User: The target is a bacterial mRNA interferase: MKRGEVWWVNFDPSIGGEIQKQRPAIIVSNDASNQYLNRLQVIPLTSRVDRVYPSEAVIRINRRQSKAMADQLTTVSKKRLVNRMGKLSGSDLAKVEHAIMIQLGLMEIPQ
The starting binder is a nanobody: EVQLVESGGGLVQAGGSLRLSCVASGISLEDGGTAWYRQPPGNERDWVATIWEDLIFDADSVKGRFTVSRDNAKNTLYLQMNSLEPEDTATYYCWDGIHEIWGQGTLVTVSS

A model of the two together, with the target as the first chain:
């Protein structure tokens, strides 16, 4: 389980506006944390790319676009990670990192 | 009863093509992620390709040669394998993410 890997993650049960269902998510926590802790941080994907907010990153997977939702950045138990499904390119991971910084208020939103 | 049943495996010469099918019963593949994995002889099971909604993920080792698709009306996952190489010899498994179930596997043997 390493940073930039895409895993099938079970987010249920969840409440309120939290992400629901099983879906792909990107591991974004650092690899030292990923190695030593029983939990890690992930960002879920969605196929809906018709509207992209500043805290979302559009990534390209096999000619198709997907959206990483940094507003759904969450800590999950490693027990929620089911199967590895892929790995982002360095350039796509950088786009996700940028979206995280915007969501967490670490960067100004471009005009 | 929930089942995944793979078919379409066989013996093929290098450079050839095969199409694998995975028919689901008792579940719908439409709303979940579904995937192909393969287990080469004497090795661990390895990820091949996934379809989730309209998104397709594939491993670098098969990129450009294998195409995963899904026919929701037939509740079937497909793997079109082109330009087959001896290294593609493996048992191919279908997997459903929502129910976390595996098919029985179908053997593909690629001869040089």
């Amino acid at each position: 389980m390493k940073r930039g890997e895409v895993w099938w993650v079970n987010f249920d049960p969840s409440i309120g506006g939290e992400i629901q269902k099983q879906r792909p998510a990107i591991i974004v926590s650092n690899d030292a944390s990923n190695q030593y802790l029983n939990r890690l941080q992930v960002i879920p994907l969605t196929s809906r790319v018709d509207r992209v907010y500043p805290s979302e990153a559009v990534i390209r997977i096999n000619r198709r676009q997907s959206k990483a939702m940094a507003d759904q950045l969450t800590t999950v138990s490693k027990k929620r990670l089911v199967n590895r499904m892929g790995k982002l390119s360095g350039s796509d991971l950088a786009k996700v990192e940028h979206a995280i910084m915007i969501q967490l208020g670490l960067m100004e939103i471009p005009q | 009863e929930v089942q995944l049943v793979e078919s379409g495996g066989g013996l093929v010469q290098a450079g050839g093509s095969l199409r694998l099918s995975c028919v689901a019963s008792g579940i719908s593949l439409e709303d979940g992620g579904t995937a192909w994995y393969r287990q080469p002889p004497g090795n661990e099971r390895d990820w091949v390709a996934t379809i989730w909604e309209d998104l397709i993920f594939d491993a670098d080792s098969v990129k450009g040669r294998f195409t995963v698709s899904r026919d929701n009306a037939k509740n079937t996952l497909y793997l079109q394998m082109n330009s087959l190489e001896p290294e593609d010899t493996a048992t191919y498994y279908c997997w459903d993410g929502i129910h976390e179930i595996w098919g029985q596997g179908t053997l593909v043997t690629v001869s040089s």
Where do they meet?

Model: On the target's strands and adjoining loops. Numbering each chain sequentially, the binder's CDR2 lies against target Trp8, Pro24, Ser47 and Ile61, its CDR3 against Trp8, Gln22 and Val82, and its framework against Asn83 and Met85. All structures and outcomes here are computed, not measured.

User: Would you expect binder Glu53 to Ser, in CDR2, to destabilise the complex?

Model: Yes, it is likely greatly destabilised. Glu53 packs against target Ser47 and hydrogen-bonds to it. Serine may be too short to do so, though the variant has no reliable pose to inspect.

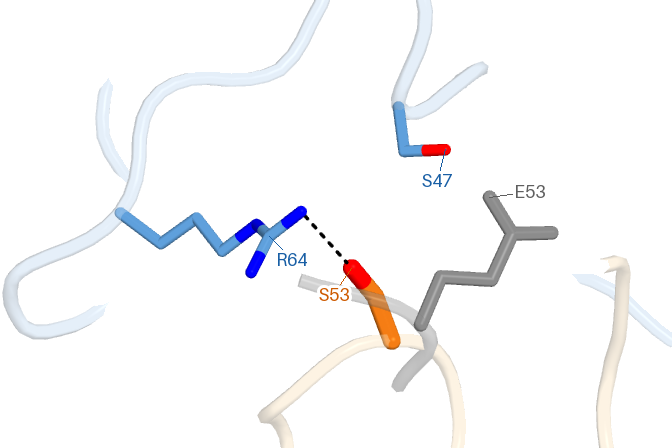
Glu53 to Ser near target Ser47 and Arg64, with the old side chain gray, the new one orange and target residues blue. Only one of the repeated predictions is pictured each time, with dashes for its possible hydrogen bonds; the text counts only contacts that most of the models share.

User: Suppose Leu55, also in CDR2, becomes His. What happens to binding?

Model: It would probably weaken. Leucine rests on target Ser47 and Ser66. Histidine packs on Ser47 and Arg64 and hydrogen-bonds to Ser66 and the Gln65 backbone, but CDR3 loses contacts with target Val82 and Asn83. The new bonds apparently don't compensate.

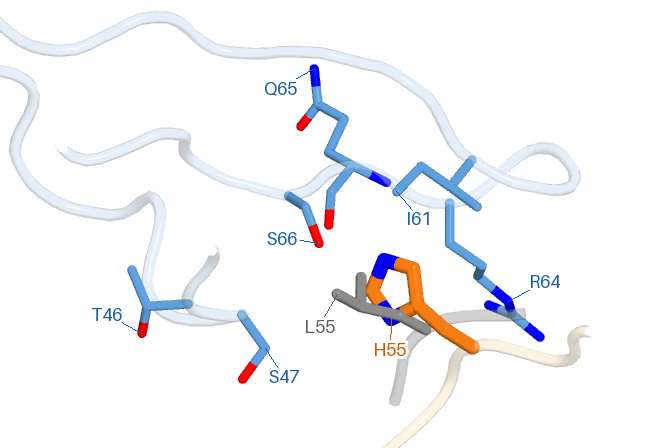
Leu55 to His among target Ser47, Arg64, Gln65 and Ser66.

User: Is it true that Gly33 to Ser, in CDR1, leaves binding unaffected?

Model: No, binding is predicted to drop. Gly33 only grazes target Trp8, and the serine variant finds no convincing pose. Perhaps there is little room for a side chain.

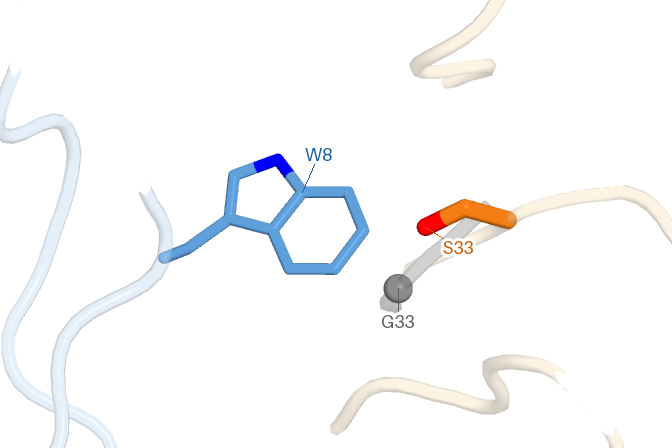
Gly33 to Ser beside target Trp8.

User: Is Trp52 to Tyr, in CDR2, likely to make the binder stickier?

Model: Yes, likely stickier. Tyrosine keeps tryptophan's packing on target Trp8, Arg23 and Pro24, gives up Leu45 and Thr46, and hydrogen-bonds to Arg23. Binder Glu53 also gains a bond to target Thr46. These polar gains may outweigh the lost packing, which includes binder Trp95 against target Val82 and Asn83. This becomes the current lead.

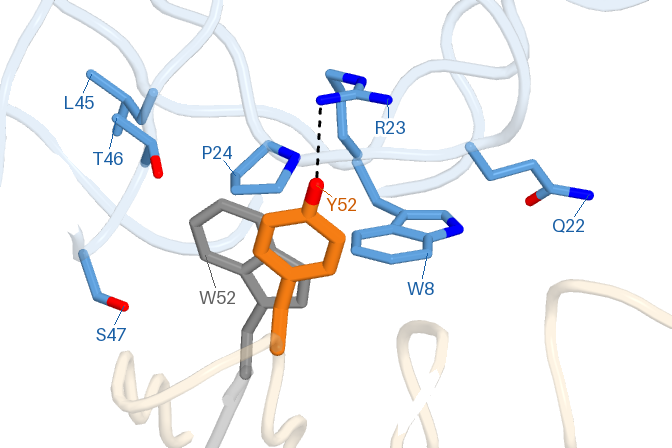
Trp52 to Tyr near target Trp8, Arg23, Pro24, Leu45 and Thr46.

User: Tell me what Gly33 to Ile does to that lead's affinity.

Model: It lowers predicted affinity sharply, leaving no dependable pose. With serine also faring poorly, the spot next to target Trp8 may need glycine's small size or backbone flexibility.

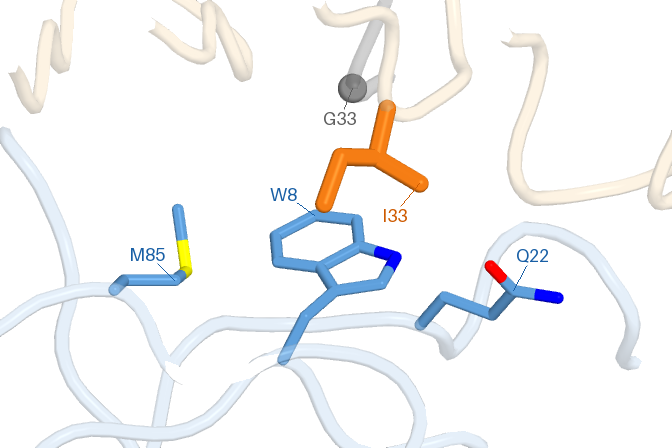
Gly33 to Ile near target Trp8, Gln22 and Met85.

User: Would you expect Ile56 to Val, in CDR2, to destabilise the complex?

Model: No, stability likely stays about the same. Both residues hydrogen-bond to target Asn62 through their own backbone, so trimming a methyl group presumably costs little. The current lead keeps isoleucine.

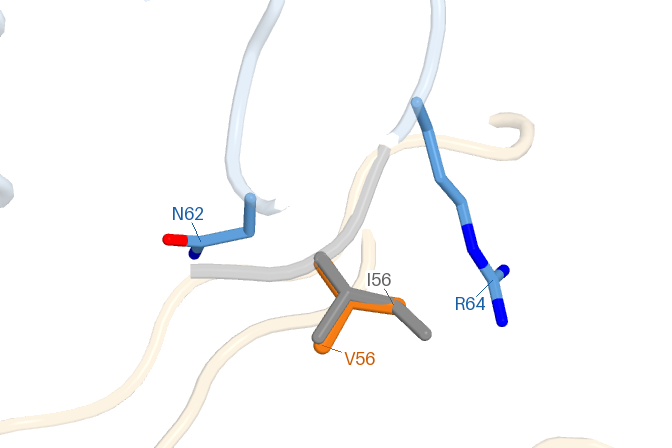
Ile56 to Val beside target Asn62 and Arg64.

User: Suppose Leu55 becomes Trp. How does binding respond?

Model: It would probably weaken greatly. Leucine now nestles against target Thr46, Ser47 and Ser66, while tryptophan yields no credible pose. Taken with histidine, this suggests that rigid rings fit here less well than leucine.

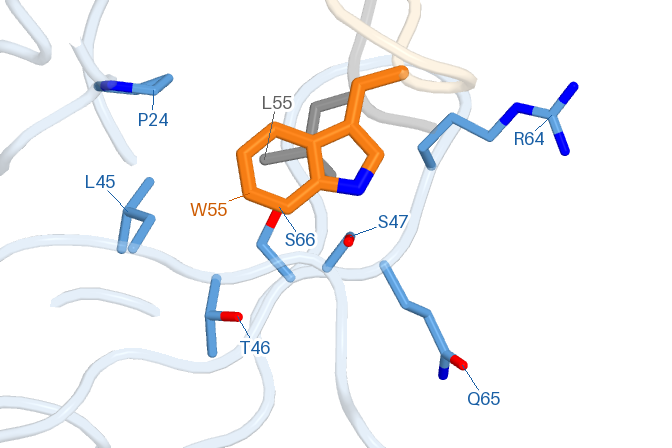
Leu55 to Trp near target Thr46, Ser47 and Ser66.

User: Is it true that Ile56 to Trp makes no difference?

Model: No, predicted binding falls. Tryptophan packs on target Arg64, but the backbone bond to Asn62 disappears, as do binder Glu53's contacts with target Thr46. The large ring may shift CDR2, at a cost that packing regained near target Val82 and Asn83 doesn't cover.

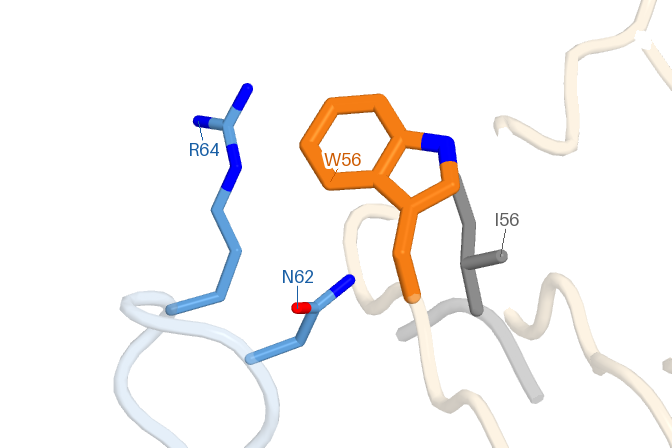
Ile56 to Trp beside target Asn62 and Arg64.

User: Is Gly97 to Tyr, in CDR3, likely to make it stickier?

Model: Yes, likely stickier. Glycine offers just a backbone bond to target Gln22. Tyrosine keeps that, packs on Trp8, Val82 and Asn83, and hydrogen-bonds to Asn83. Although binder Trp95 loses its contacts with target Trp8 and Gln22, a ring with a polar tip seems well suited to this partly hydrophobic patch. Tyr97 joins Tyr52 in the current lead.

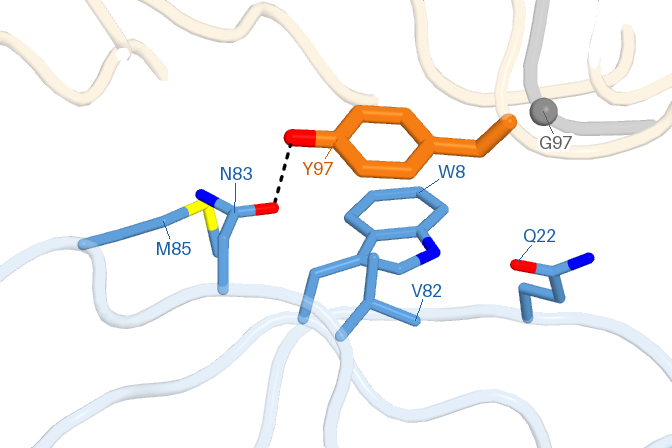
Gly97 to Tyr among target Trp8, Gln22, Val82 and Asn83.

User: Tell me what Asp58 to Glu, in CDR2, does to affinity.

Model: It leaves predicted affinity essentially unchanged. Either acid only brushes target Asn62 and Met85, so the extra length appears to add nothing. Asp58 stays.

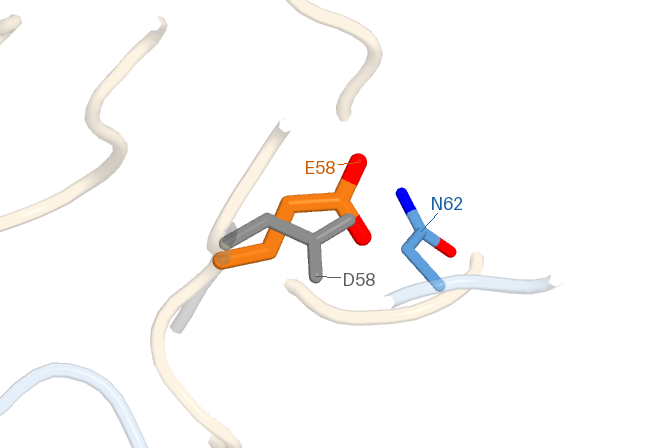
Asp58 to Glu near target Asn62.

User: Would you expect Asp54 to Phe, in CDR2, to destabilise the complex?

Model: Yes, it is likely heavily destabilised. Position 54's backbone bond moves from target Ser47 to Arg64, and the ring packs on Ser47. Those contacts don't explain so large a loss, though a bulky hydrophobic group may sit badly in these polar surroundings.

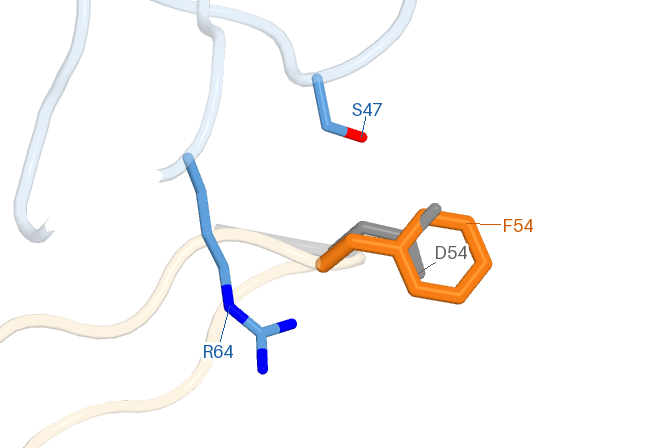
Asp54 to Phe near target Ser47 and Arg64.

User: Suppose Tyr97 becomes Glu. What then?

Model: Binding would probably weaken. Glutamate packs on target Trp8 and Gln22 and bonds to the Gln22 backbone, but lets go of Val82 and Asn83. Binder Tyr37 also loses its bond to target Asn83, and binder Glu100 ends up near target Asp12, where the like charges may repel.

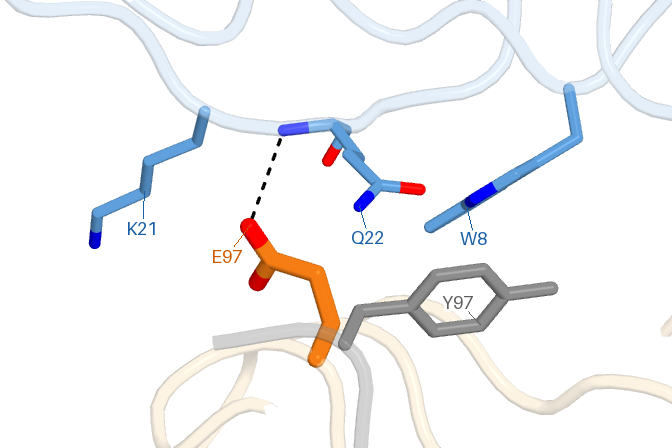
Tyr97 to Glu near target Trp8, Lys21 and Gln22, with the old binder laid onto the new pose.

User: Is it true that Gly33 to Thr, Leu55 to Tyr, Ile56 to Asn and Phe57 to Val together leave binding unaffected?

Model: No, predicted binding drops steeply, and no trustworthy pose emerges. Valine could hardly match Phe57's packing on target Val6, Pro24, Ile61 and Met85, and the changes at 33 and 55 resemble earlier losses. Ile56 has little contact to lose here, but no single mutation can be blamed.

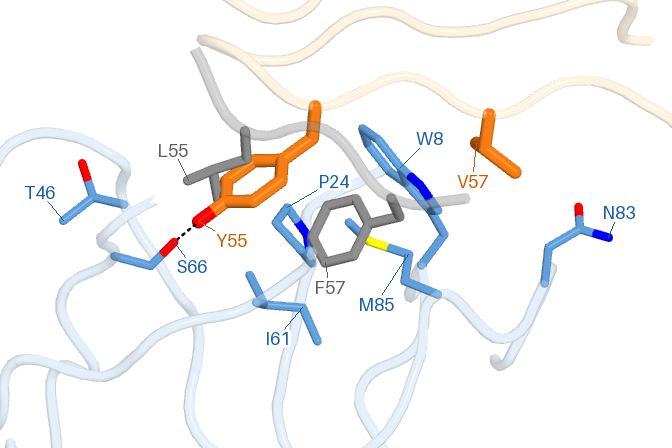
Leu55 to Tyr and Phe57 to Val near target Pro24, Thr46, Ile61, Ser66 and Met85.

User: Are Tyr52 to Trp, Asp54 to Ser, Ile56 to Tyr and CDR3's Ile98 to Arg together likely to make it stickier?

Model: Yes, likely stickier. Trp52 trades the bond to target Arg23 for renewed packing on Leu45 and Thr46. Ser54's backbone bonds to target Arg64 instead of Ser47. Tyr56 packs on target Asn62 and Arg64 and makes the backbone bond to Asn62 that tryptophan lost there. Arg98 only skims target Gln22, where isoleucine packed.

The credit can't be divided, and Tyr52 did better than Trp52 when compared alone. All four carry into the current lead.

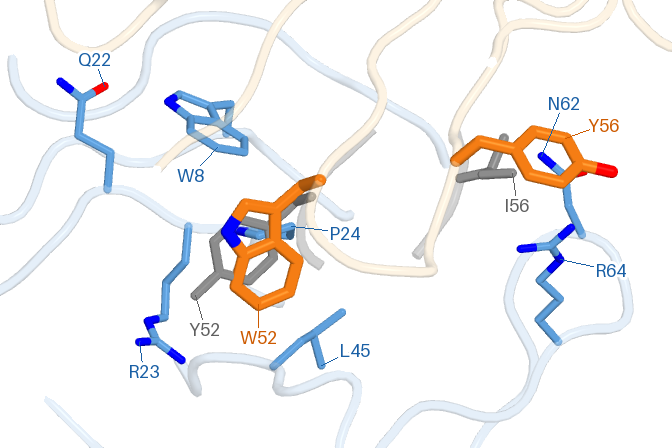
Tyr52 to Trp and Ile56 to Tyr near target Trp8, Arg23, Leu45, Asn62 and Arg64.

User: Tell me what Tyr97 to Ile does to affinity.

Model: It lowers predicted affinity drastically, with no reliable pose. Isoleucine lacks both the ring that spans target Trp8 and Val82 and a hydroxyl for Asn83, so hydrophobicity alone seems insufficient.

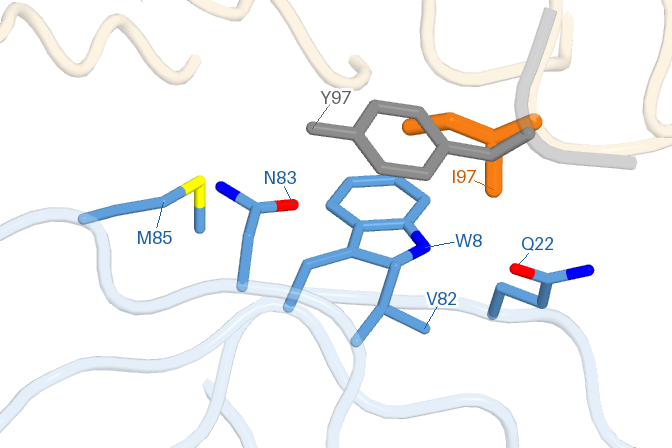
Tyr97 to Ile near target Trp8, Val82 and Asn83, with the variant laid onto the earlier pose.

User: Would you expect Trp52 to Leu, Glu53 to Ser, Ser54 to Gly and Phe57 to Ile together to destabilise the complex?

Model: Yes, likely severely, and no convincing pose remains. The set removes the rings lying against target Trp8, Pro24 and Ile61, the glutamate bonded to Ser47, and the side chain at 54. Ser53 was already costly alone, but the others' shares are unknown.

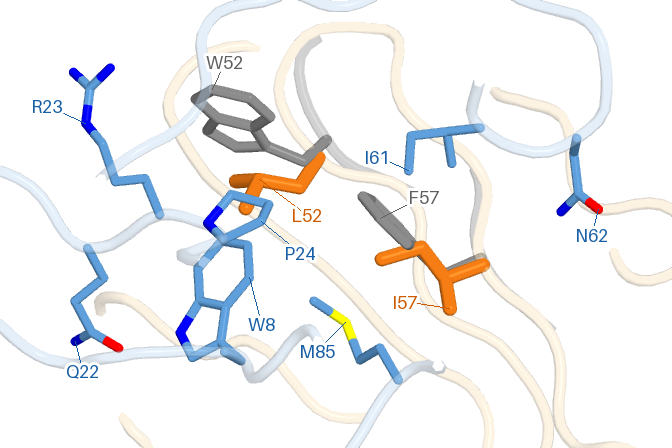
Trp52 to Leu and Phe57 to Ile near target Trp8, Pro24, Ile61 and Met85, with the variant laid onto the earlier pose.

User: Which design comes out best overall?

Model: The lead from round fourteen: EVQLVESGGGLVQAGGSLRLSCVASGISLEDGGTAWYRQPPGNERDWVATIWESLYFDADSVKGRFTVSRDNAKNTLYLQMNSLEPEDTATYYCWDYRHEIWGQGTLVTVSS
It differs from the start by Ser54, Tyr56, Tyr97 and Arg98. Its predicted binding is far better, and its interface is modelled with confidence.

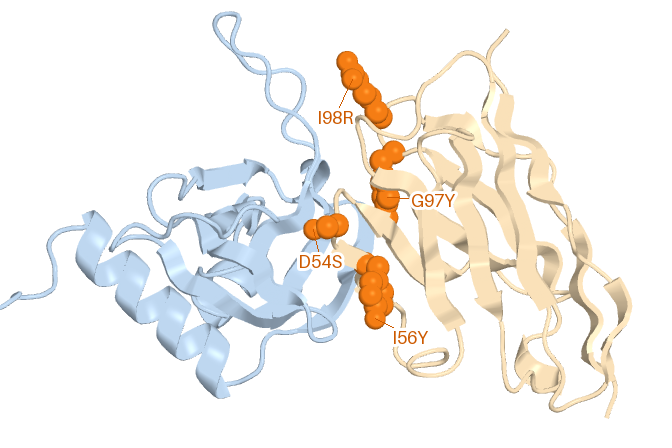
The whole final complex, target pale blue and binder pale orange, with side chains that differ from the start as orange spheres.

User: So what does this target want from a binder?

Model: The predictions favor aromatic rings across its strands: Trp or Tyr at binder position 52 against target Trp8, Arg23 and Pro24, and Tyr97 against Trp8, Val82 and Asn83. Phe57 covers target Ile61 and Met85, though it is never changed alone. Framework Tyr37 and Trp47 add support at target Asn83.

Around target Ser47, they favor binder Glu53 for hydrogen bonding, Leu55 for packing and a small polar residue at 54. Position 56 accepts Ile, Val or, within a combination, Tyr, with its backbone able to reach target Asn62. Either acid serves at 58.

They argue against adding a side chain at binder position 33, shortening Glu53 to Ser, placing Phe at 54, rings at 55 or Trp at 56, and replacing Tyr97 with Glu or Ile.